The starting design is a 66-residue minibinder that lays its first strand alongside a strand of its target, peptide deformylase from Micrococcaceae, and rests its first helix on the neighboring sheet.

Target sequence: MSILPVRLIGDPVLRETAASVSGDPARYAGLVADMFETMDAVSGVGLAAPQIGASVRIFTFDDRRGSRGVCVNPVIVERVPAESDDAGAPESVTEGCLSVPEIAGVVGRSGRVVVSYTAMDGTEATLEAEGLLAAIMEHETDHLDGRLFIDRLTGDARREAMRRVRAADYGVSGARVAQSRASSVSSAFGATATSFGAPARSAVGGGAPRGGRP

Starting design: RRTIEFLLFLDGNFKNRKKRLEVVIKLLEKRLGKIDPELYEKYRRILEEAFEKGAKKPVRIEVEVD

This is the structural model for those sequences.
């Protein structure tokens, strides 16, 4: 197993539509092992294969609440909207991404989803997910369609995120930046109660910085 | 007012597509089968026709619920 370099925004692989896996998914067992190792090394809750340079429809996840696995050829077959009246804030998630370092933002996600996918043994399975796990499913599925979480920001949060991406000038390849930054300065208790992805120096859309020793 | 979205993707091998069809039909029945059986039957037929024809784009169904 290896910790692999995470590709950064600007790398074309992150904007491709990833290829479906045909045949036995077991031939990707090595890639999947590396994806888990990479995700775990940075305490990530999800990793899509394009983020480590493999343009195939596979993601790993671990919500750190007992739900851990890998989805091959995942598709979301049901989306139930978040209920906006249940809490002072709507069910929303402050998201970050290893491929968009030091940027986080509030993204509107479904409150509940059902994902259909192929398991590594080749059988078709389903996962019913809500809350954080639902957001992870949508975030990782987006990667397979060449979408990043910043594409779903709106208004001033989106404009600020795009400005910061341009200013950051990720002109180098996506080598190991995520691992190095995950070990940097942390305001460990500055994150919102519902957040995931890479630590951010400051959140766009009004979220608190997470984990950041920027 | 909420709009529940159902998606049927028709790529992949026949066995996996068939299982996906069955999953989507069961989810749809759970949401509509008792409260609007005619609409459930309409959407079930649409999904089954799309499956038989091998539609190339996903089929999207939106259902409004309280």
């Amino acid at each position: 197993m290896s910790i692999l370099p995470v590709r950064l925004i600007g790398d074309p692989v992150l904007r491709e539509t990833a290829a479906s896996v045909s045949g036995d998914p077991a031939r990707y067992a090595g890639l999947v092992a590396d994806m888990f190792e990479t995700m775990d090394a940075v305490s990530g809750v999800g990793l899509a294969a394009p983020q480590i340079g493999a343009s195939v429809r596979i993601f790993t996840f671990d919500d750190r609440r007992g739900s851990r696995g890998v989805c091959v050829n995942p598709v979301i077959v049901e989306r139930v909207p978040a209920e906006s009246d249940d809490a002072g804030a709507p069910e929303s998630v402050t998201e970050g991404c290893l491929s968009v370092p030091e940027i986080a933002g509030v993204v509107g996600r479904s409150g509940r989803v059902v994902v259909s996918y192929t398991a590594m043994d080749g059988t078709e399975a389903t996962l019913e997910a809500e809350g954080l796990l639902a957001a992870i499913m949508e975030h990782e599925t987006d990667h397979l369609d060449g979408r990043l979480f910043i594409d779903r920001l709106t208004g001033d949060a989106r404009r600020e995120a795009m400005r910061r991406v341009r200013a950051a000038d990720y002109g180098v390849s996506g080598a190991r930046v995520a691992q190095s930054r995950a070990s940097s300065v942390s305001s460990a208790f500055g994150a919102t109660a519902t957040s995931f992805g890479a630590p951010a120096r400051s959140a766009v859309g009004g979220g608190a910085p997470r984990g950041g020793r920027p | 007012r909420r709009t529940i979205e159902f998606l049927l993707f028709l790529d992949g091998n026949f066995k996996n597509r068939k299982k996906r069809l069955e999953v989507v039909i069961k989810l749809l029945e759970k949401r509509l089968g008792k409260i609007d059986p005619e609409l459930y039957e309409k959407y079930r037929r649409i999904l089954e026709e799309a499956f038989e024809k091998g539609a190339k784009k996903p089929v999207r169904i939106e259902v409004e619920v309280d």

Binder residues E5 and L7 pair backbone to backbone with target R79 and V77, while the helix makes contacts from N16 to R31. Every structure and outcome here reflects how a prediction model sees the interface, and none comes from a laboratory. Each round mutates the parent, the best binder so far, and is judged against it.

## Round 1: F6D

Binder F6, on the first strand, lies against target E78. What happens when F6D replaces its ring with an acid?

The variant is far less likely to bind, by the model, and has no reliable placement. A negative charge beside E78, together with the lost ring, probably explains it.

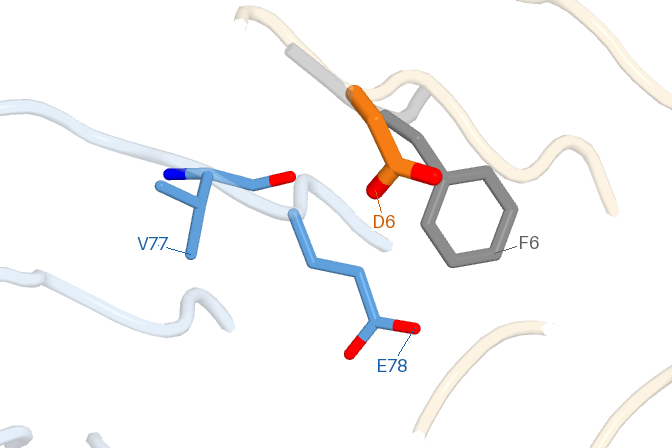
F6D laid onto the parent's pose near target V77 and E78, with the old side chain gray, the new one orange and target residues blue. Each close-up shows one of several predicted models, with close polar atoms joined by dashes; only those that persist from model to model count as bonds in the text.

## Round 2: F6I/L27A

Binder F6 shares target E78 with helix residue L27, which also touches target V114. Can the smaller hydrophobic groups of F6I/L27A do their jobs?

The pair is predicted to destabilize the complex greatly, leaving no convincing pose. Lost packing is a plausible cause, though neither mutation can be singled out.

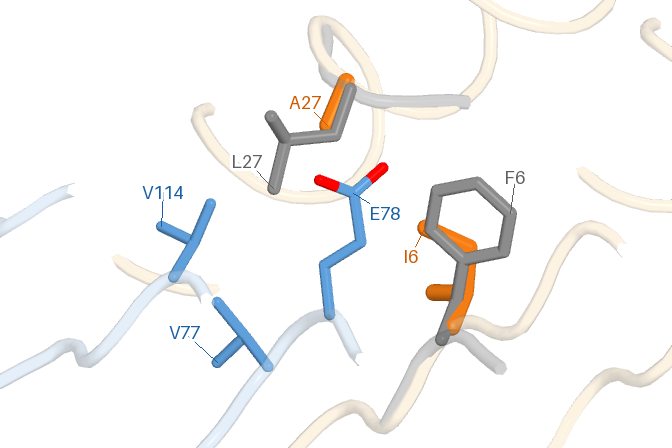
F6I/L27A laid onto the parent's pose, with target V77, E78 and V114.

## Round 3: K19R

On the binder's helix, K19 leans on target E124. Does K19R, a different positive side chain, matter?

The prediction is essentially unchanged, and the parent stays. Arginine touches E124 too, suggesting that either long, basic residue serves.

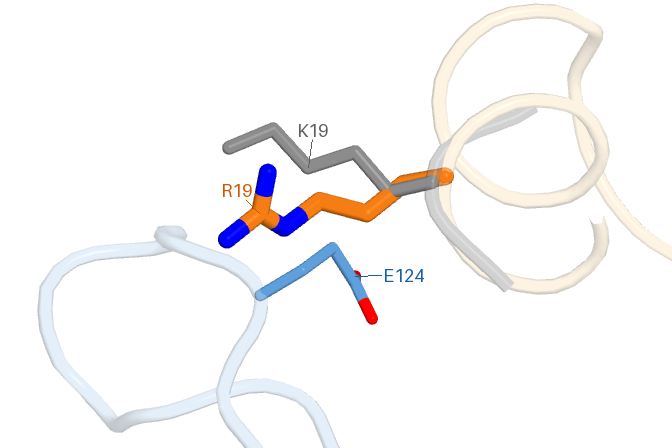
K19R beside target E124.

## Round 4: E5Y

Binder E5 holds target R79 through both a backbone hydrogen bond and a salt bridge. How does E5Y fare?

By the model, it is less likely to bind. Tyrosine keeps the backbone bond and rests against R79, but the salt bridge goes, and binder R2 loses contact with target P81. Packing apparently cannot replace the charge pair.

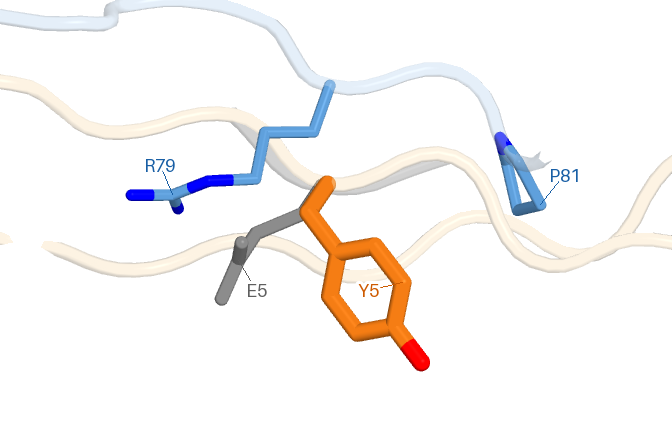
E5Y with target R79 and P81.

## Round 5: L27M

Binder L27 reaches from the helix to target E78 and V114. Will L27M, similar in size and still hydrophobic, fit?

The model finds binding much less likely and cannot place the binder with confidence. Leucine's branched shape may suit this spot better than a flexible, unbranched chain.

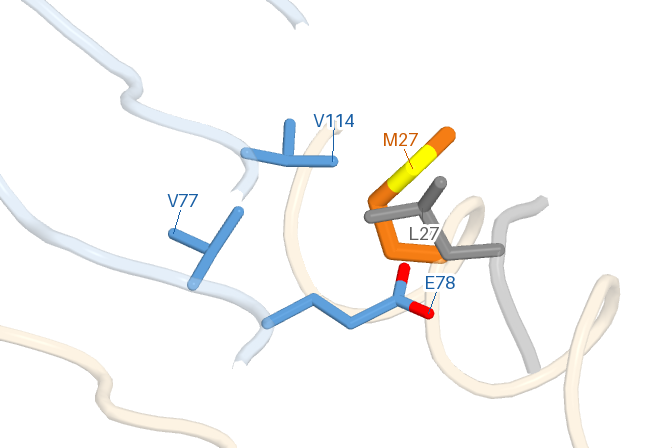
L27M near target V77, E78 and V114.

## Round 6: E5D

E5D keeps the charge that pairs binder E5 with target R79, on a side chain one carbon shorter. Is charge enough?

The mutation is predicted to destabilize the complex, and the pose becomes uncertain. Taken with E5Y, this suggests that the position needs both negative charge and reach.

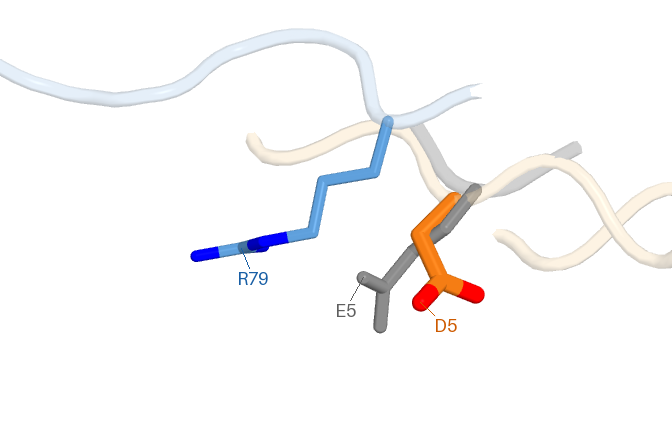
E5D beside target R79.

## Round 7: V23T

Binder V23, in the helix, sits against target T126. What if V23T swaps a methyl group for a hydroxyl?

Binding is about as likely as before, by the model, so the parent keeps valine. Threonine only grazes T126, which hints that this contact contributes little.

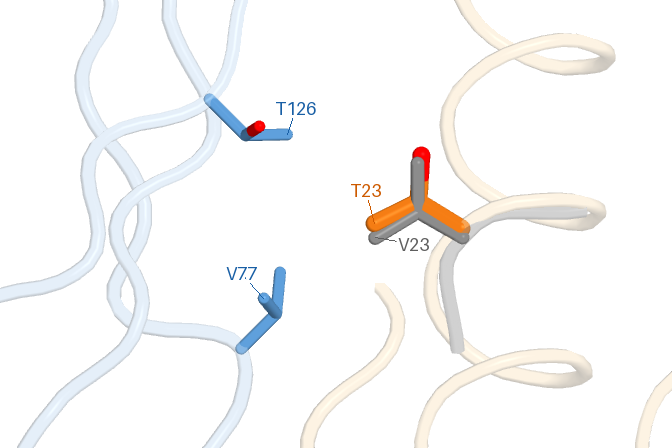
V23T with target V77 and T126.

## Round 8: F6M

Can F6M, hydrophobic but without a ring, stand in for binder F6 against target E78?

This variant is less likely to bind in the model's view. Methionine still meets E78, so the difference may lie in the broad, rigid surface that phenylalanine offers the carbon portion of glutamate.

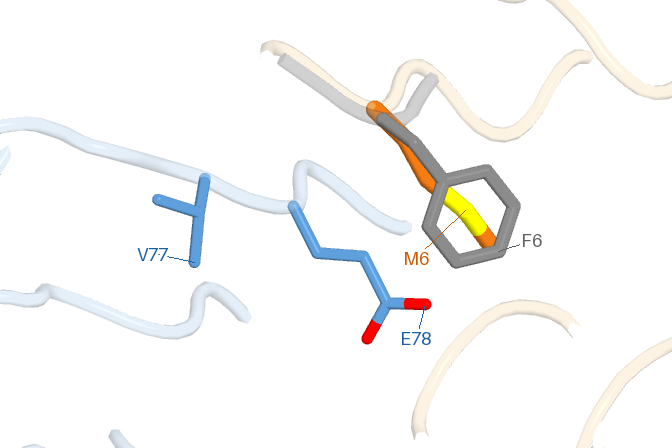
F6M next to target V77 and E78.

## Round 9: F6Y/L27K

Binder F6 and L27 both touch target E78, and L27 also meets target V114. Does F6Y/L27K gain from putting a hydroxyl and a positive charge near that acid?

Together they are predicted to destabilize the complex, and no dependable pose emerges. The patch may prefer nonpolar partners despite E78's charge, but the two effects cannot be separated.

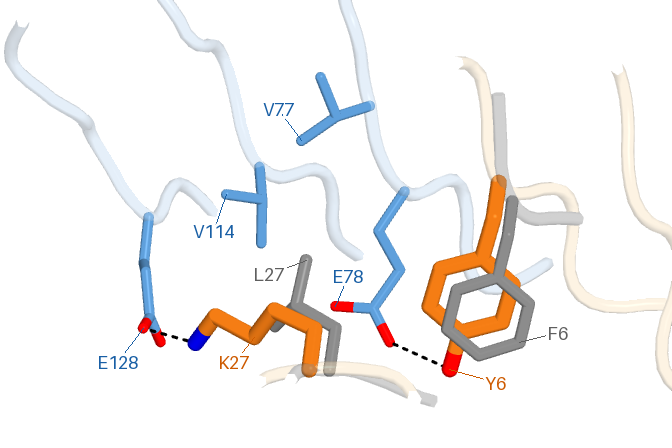
F6Y/L27K with target V77, E78, V114 and E128.

## Round 10: R2K/L7M

On the binder's strand, R2 touches target P81 and forms a salt bridge with target E83, while L7 bonds to the backbone of target V77. What does R2K/L7M do?

The variant is more likely to bind, by the model, and becomes the parent. K2 still touches P81, here without the salt bridge, and M7 keeps the backbone bond. These contacts do not explain the gain, and either mutation could be responsible.

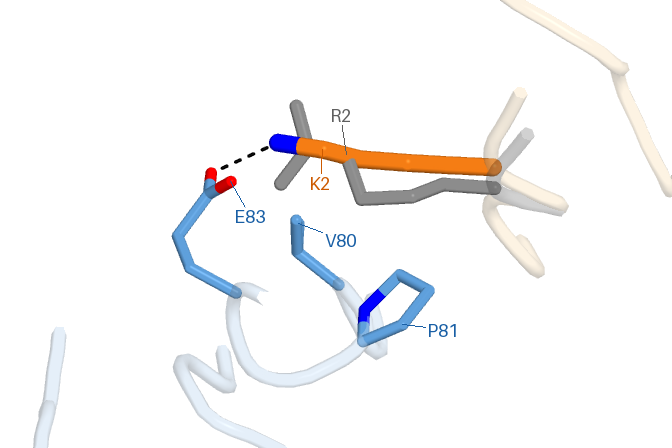
R2K near target V80, P81 and E83.

## Round 11: N13P

Binder N13 lies in a loop and makes no lasting contact with the target. Can N13P make a difference from there?

It is predicted to stabilize the complex and is carried forward. Proline has no steady target contact either. Its restricted backbone may help set the loop between strand and helix.

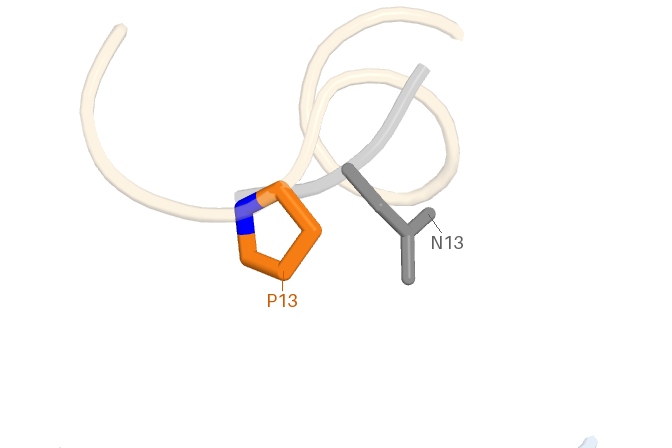
N13P, with no target residue close enough to draw.

## Round 12: F9Q/R31M

Binder loop residue F9 rests on target V75. In the helix, R31 pairs with target E78 but lies near the like charge of target R112. How does F9Q/R31M balance out?

Binding becomes far less likely, by the model, with no trustworthy pose. Losing a hydrophobic contact and a salt bridge probably outweighs any relief from repulsion, though each mutation's share is unknown.

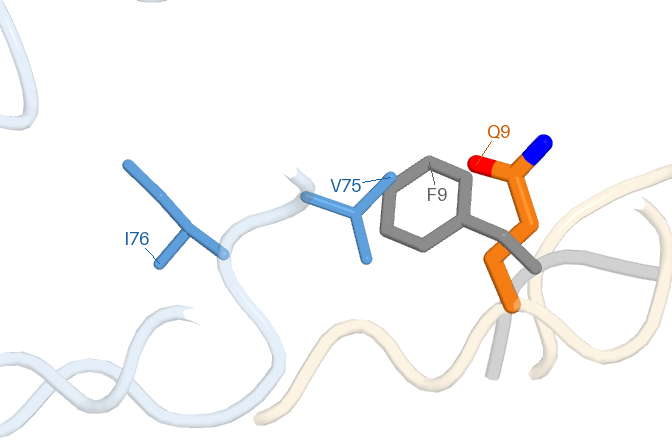
F9Q laid onto the parent's pose, beside target V75 and I76.

## Round 13: I4Y/E5Y

Binder I4 nestles against target E78 and V80, next to the pairing of E5 with target R79. What comes of the two tyrosines in I4Y/E5Y?

They are predicted to destabilize the complex severely. The binder shifts: Y4 meets target D86, while Y5 touches target P81 and S84. Binder K30 gains a salt bridge to target E128, but K2 loses its contacts. The new arrangement seems a poor substitute for pairing with R79.

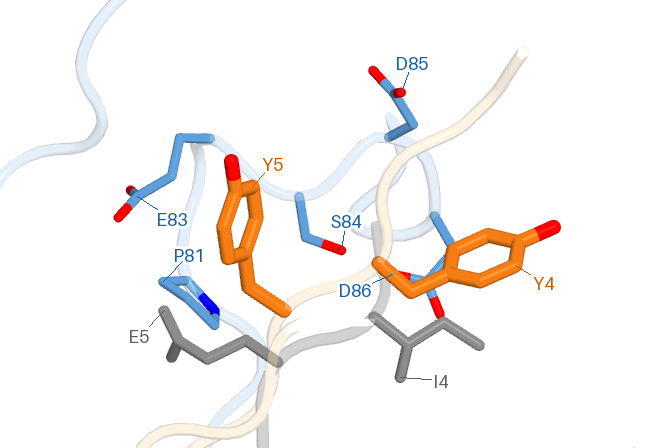
I4Y/E5Y with the parent laid onto the new pose, near target P81, S84 and D86.

## Round 14: N16T

Early in the binder's helix, N16 lies against target E124. What follows from N16T, one small polar residue for another?

The variant is far more likely to bind, by the model, and takes over as parent. Threonine keeps the contact and adds a hydrogen bond to E124. Binder K15 and R20 gain hydrogen bonds to the target backbone at G122 and N73 respectively, and L27 gains packing against target E78, although E5 loses its packing against target R79. The hydroxyl's bond to the acid may seat the whole helix better.

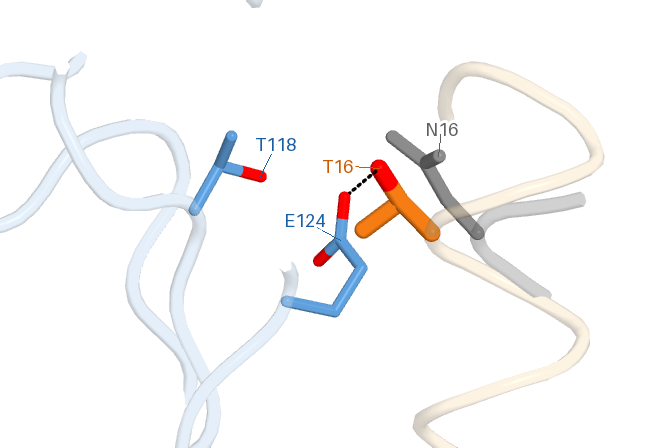
N16T with target T118 and E124.

## Round 15: I4V

Does I4V, removing a single carbon, matter where binder I4 meets target E78 and V80?

It is predicted to destabilize the complex sharply. Valine makes no consistent target contact, and binder T16 loses its packing against target E124. Isoleucine's extra length appears necessary to anchor the strand.

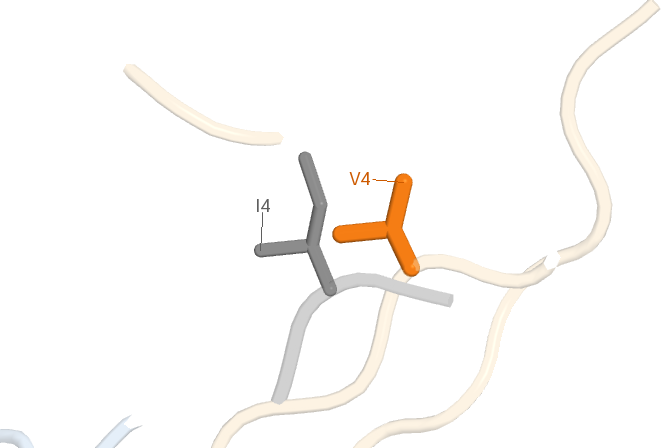
I4V with the parent laid onto the new pose and no target residue close enough to draw.

## Round 16: F9V

Binder F9 covers target V75 from the loop. Can F9V manage with a much smaller side chain?

The predicted likelihood of binding hardly moves, and the parent retains F9. Valine also reaches V75, so a modest hydrophobic contact seems sufficient.

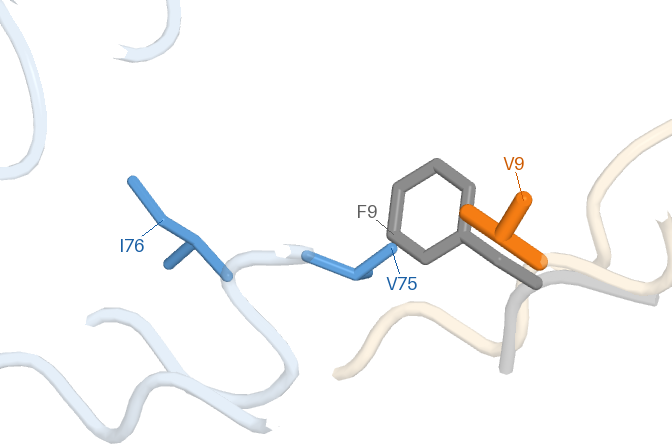
F9V beside target V75 and I76.

## Round 17: E5F/F9P

Binder E5 pairs with target R79, and F9 touches target V75. How does E5F/F9P compare?

By the model, it is much less likely to bind. F5 keeps the backbone bond and lies against R79, and P9 still meets V75. The missing salt bridge echoes E5Y, but proline may also strain the loop.

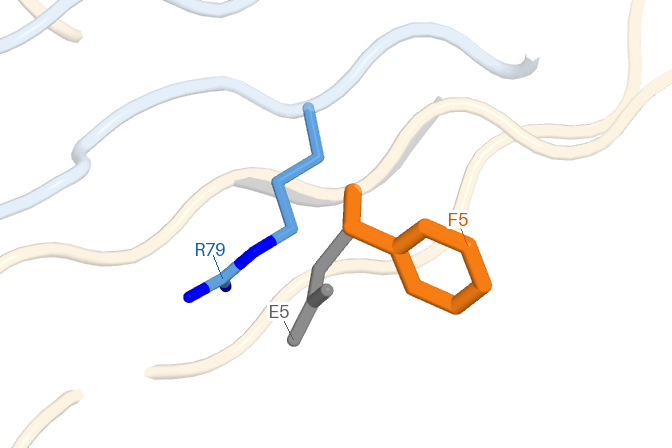
E5F beside target R79.

## Round 18: R20A

From the binder's helix, R20 hydrogen-bonds to the backbone of target N73 and rests on target V75. What happens when R20A trims it to a methyl group?

The mutation is predicted to destabilize the complex strongly, and the binder's position becomes uncertain. Alanine cannot make that side-chain hydrogen bond and is probably too short to reach V75.

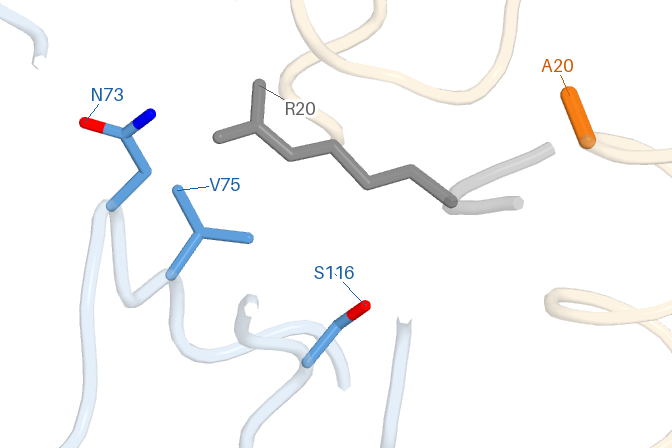
R20A laid onto the parent's pose, with target N73, V75 and S116.

## What the target wants

The best design carries R2K/L7M/N13P/N16T and, by the model, is far more likely to bind than the start, with a confidently predicted interface.

Final design: RKTIEFMLFLDGPFKTRKKRLEVVIKLLEKRLGKIDPELYEKYRRILEEAFEKGAKKPVRIEVEVD

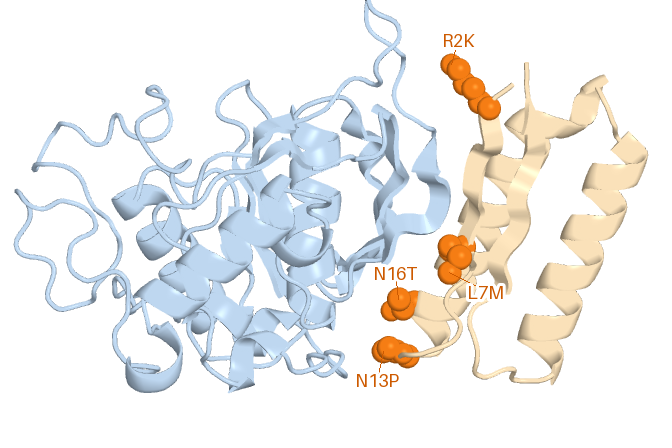
The final complex, with the target pale blue, the binder pale orange and side chains that differ from the start as orange spheres.

The predictions favor a binder strand paired with target V77 and R79. On that strand they prefer isoleucine at 4 against target E78 and V80, glutamate at 5 to reach R79, and phenylalanine at 6 against E78. K2 and M7 are supported only as a pair.

On the binder's helix, they favor threonine at 16 bonding to target E124, arginine at 20 reaching target N73 and V75, and leucine at 27 against target E78 and V114. Binder R31's salt bridge may help, though it is never tested alone. In the binder's loop, proline is preferred at 13, and position 9 accepts phenylalanine or valine. Helix positions 19 and 23 tolerate the conservative swaps tried.

The predictions argue against shortening binder residues 4, 5 or 20, removing the charge at 5, putting an acid at 6, or assuming that any hydrophobic side chain will do at 6 or 27.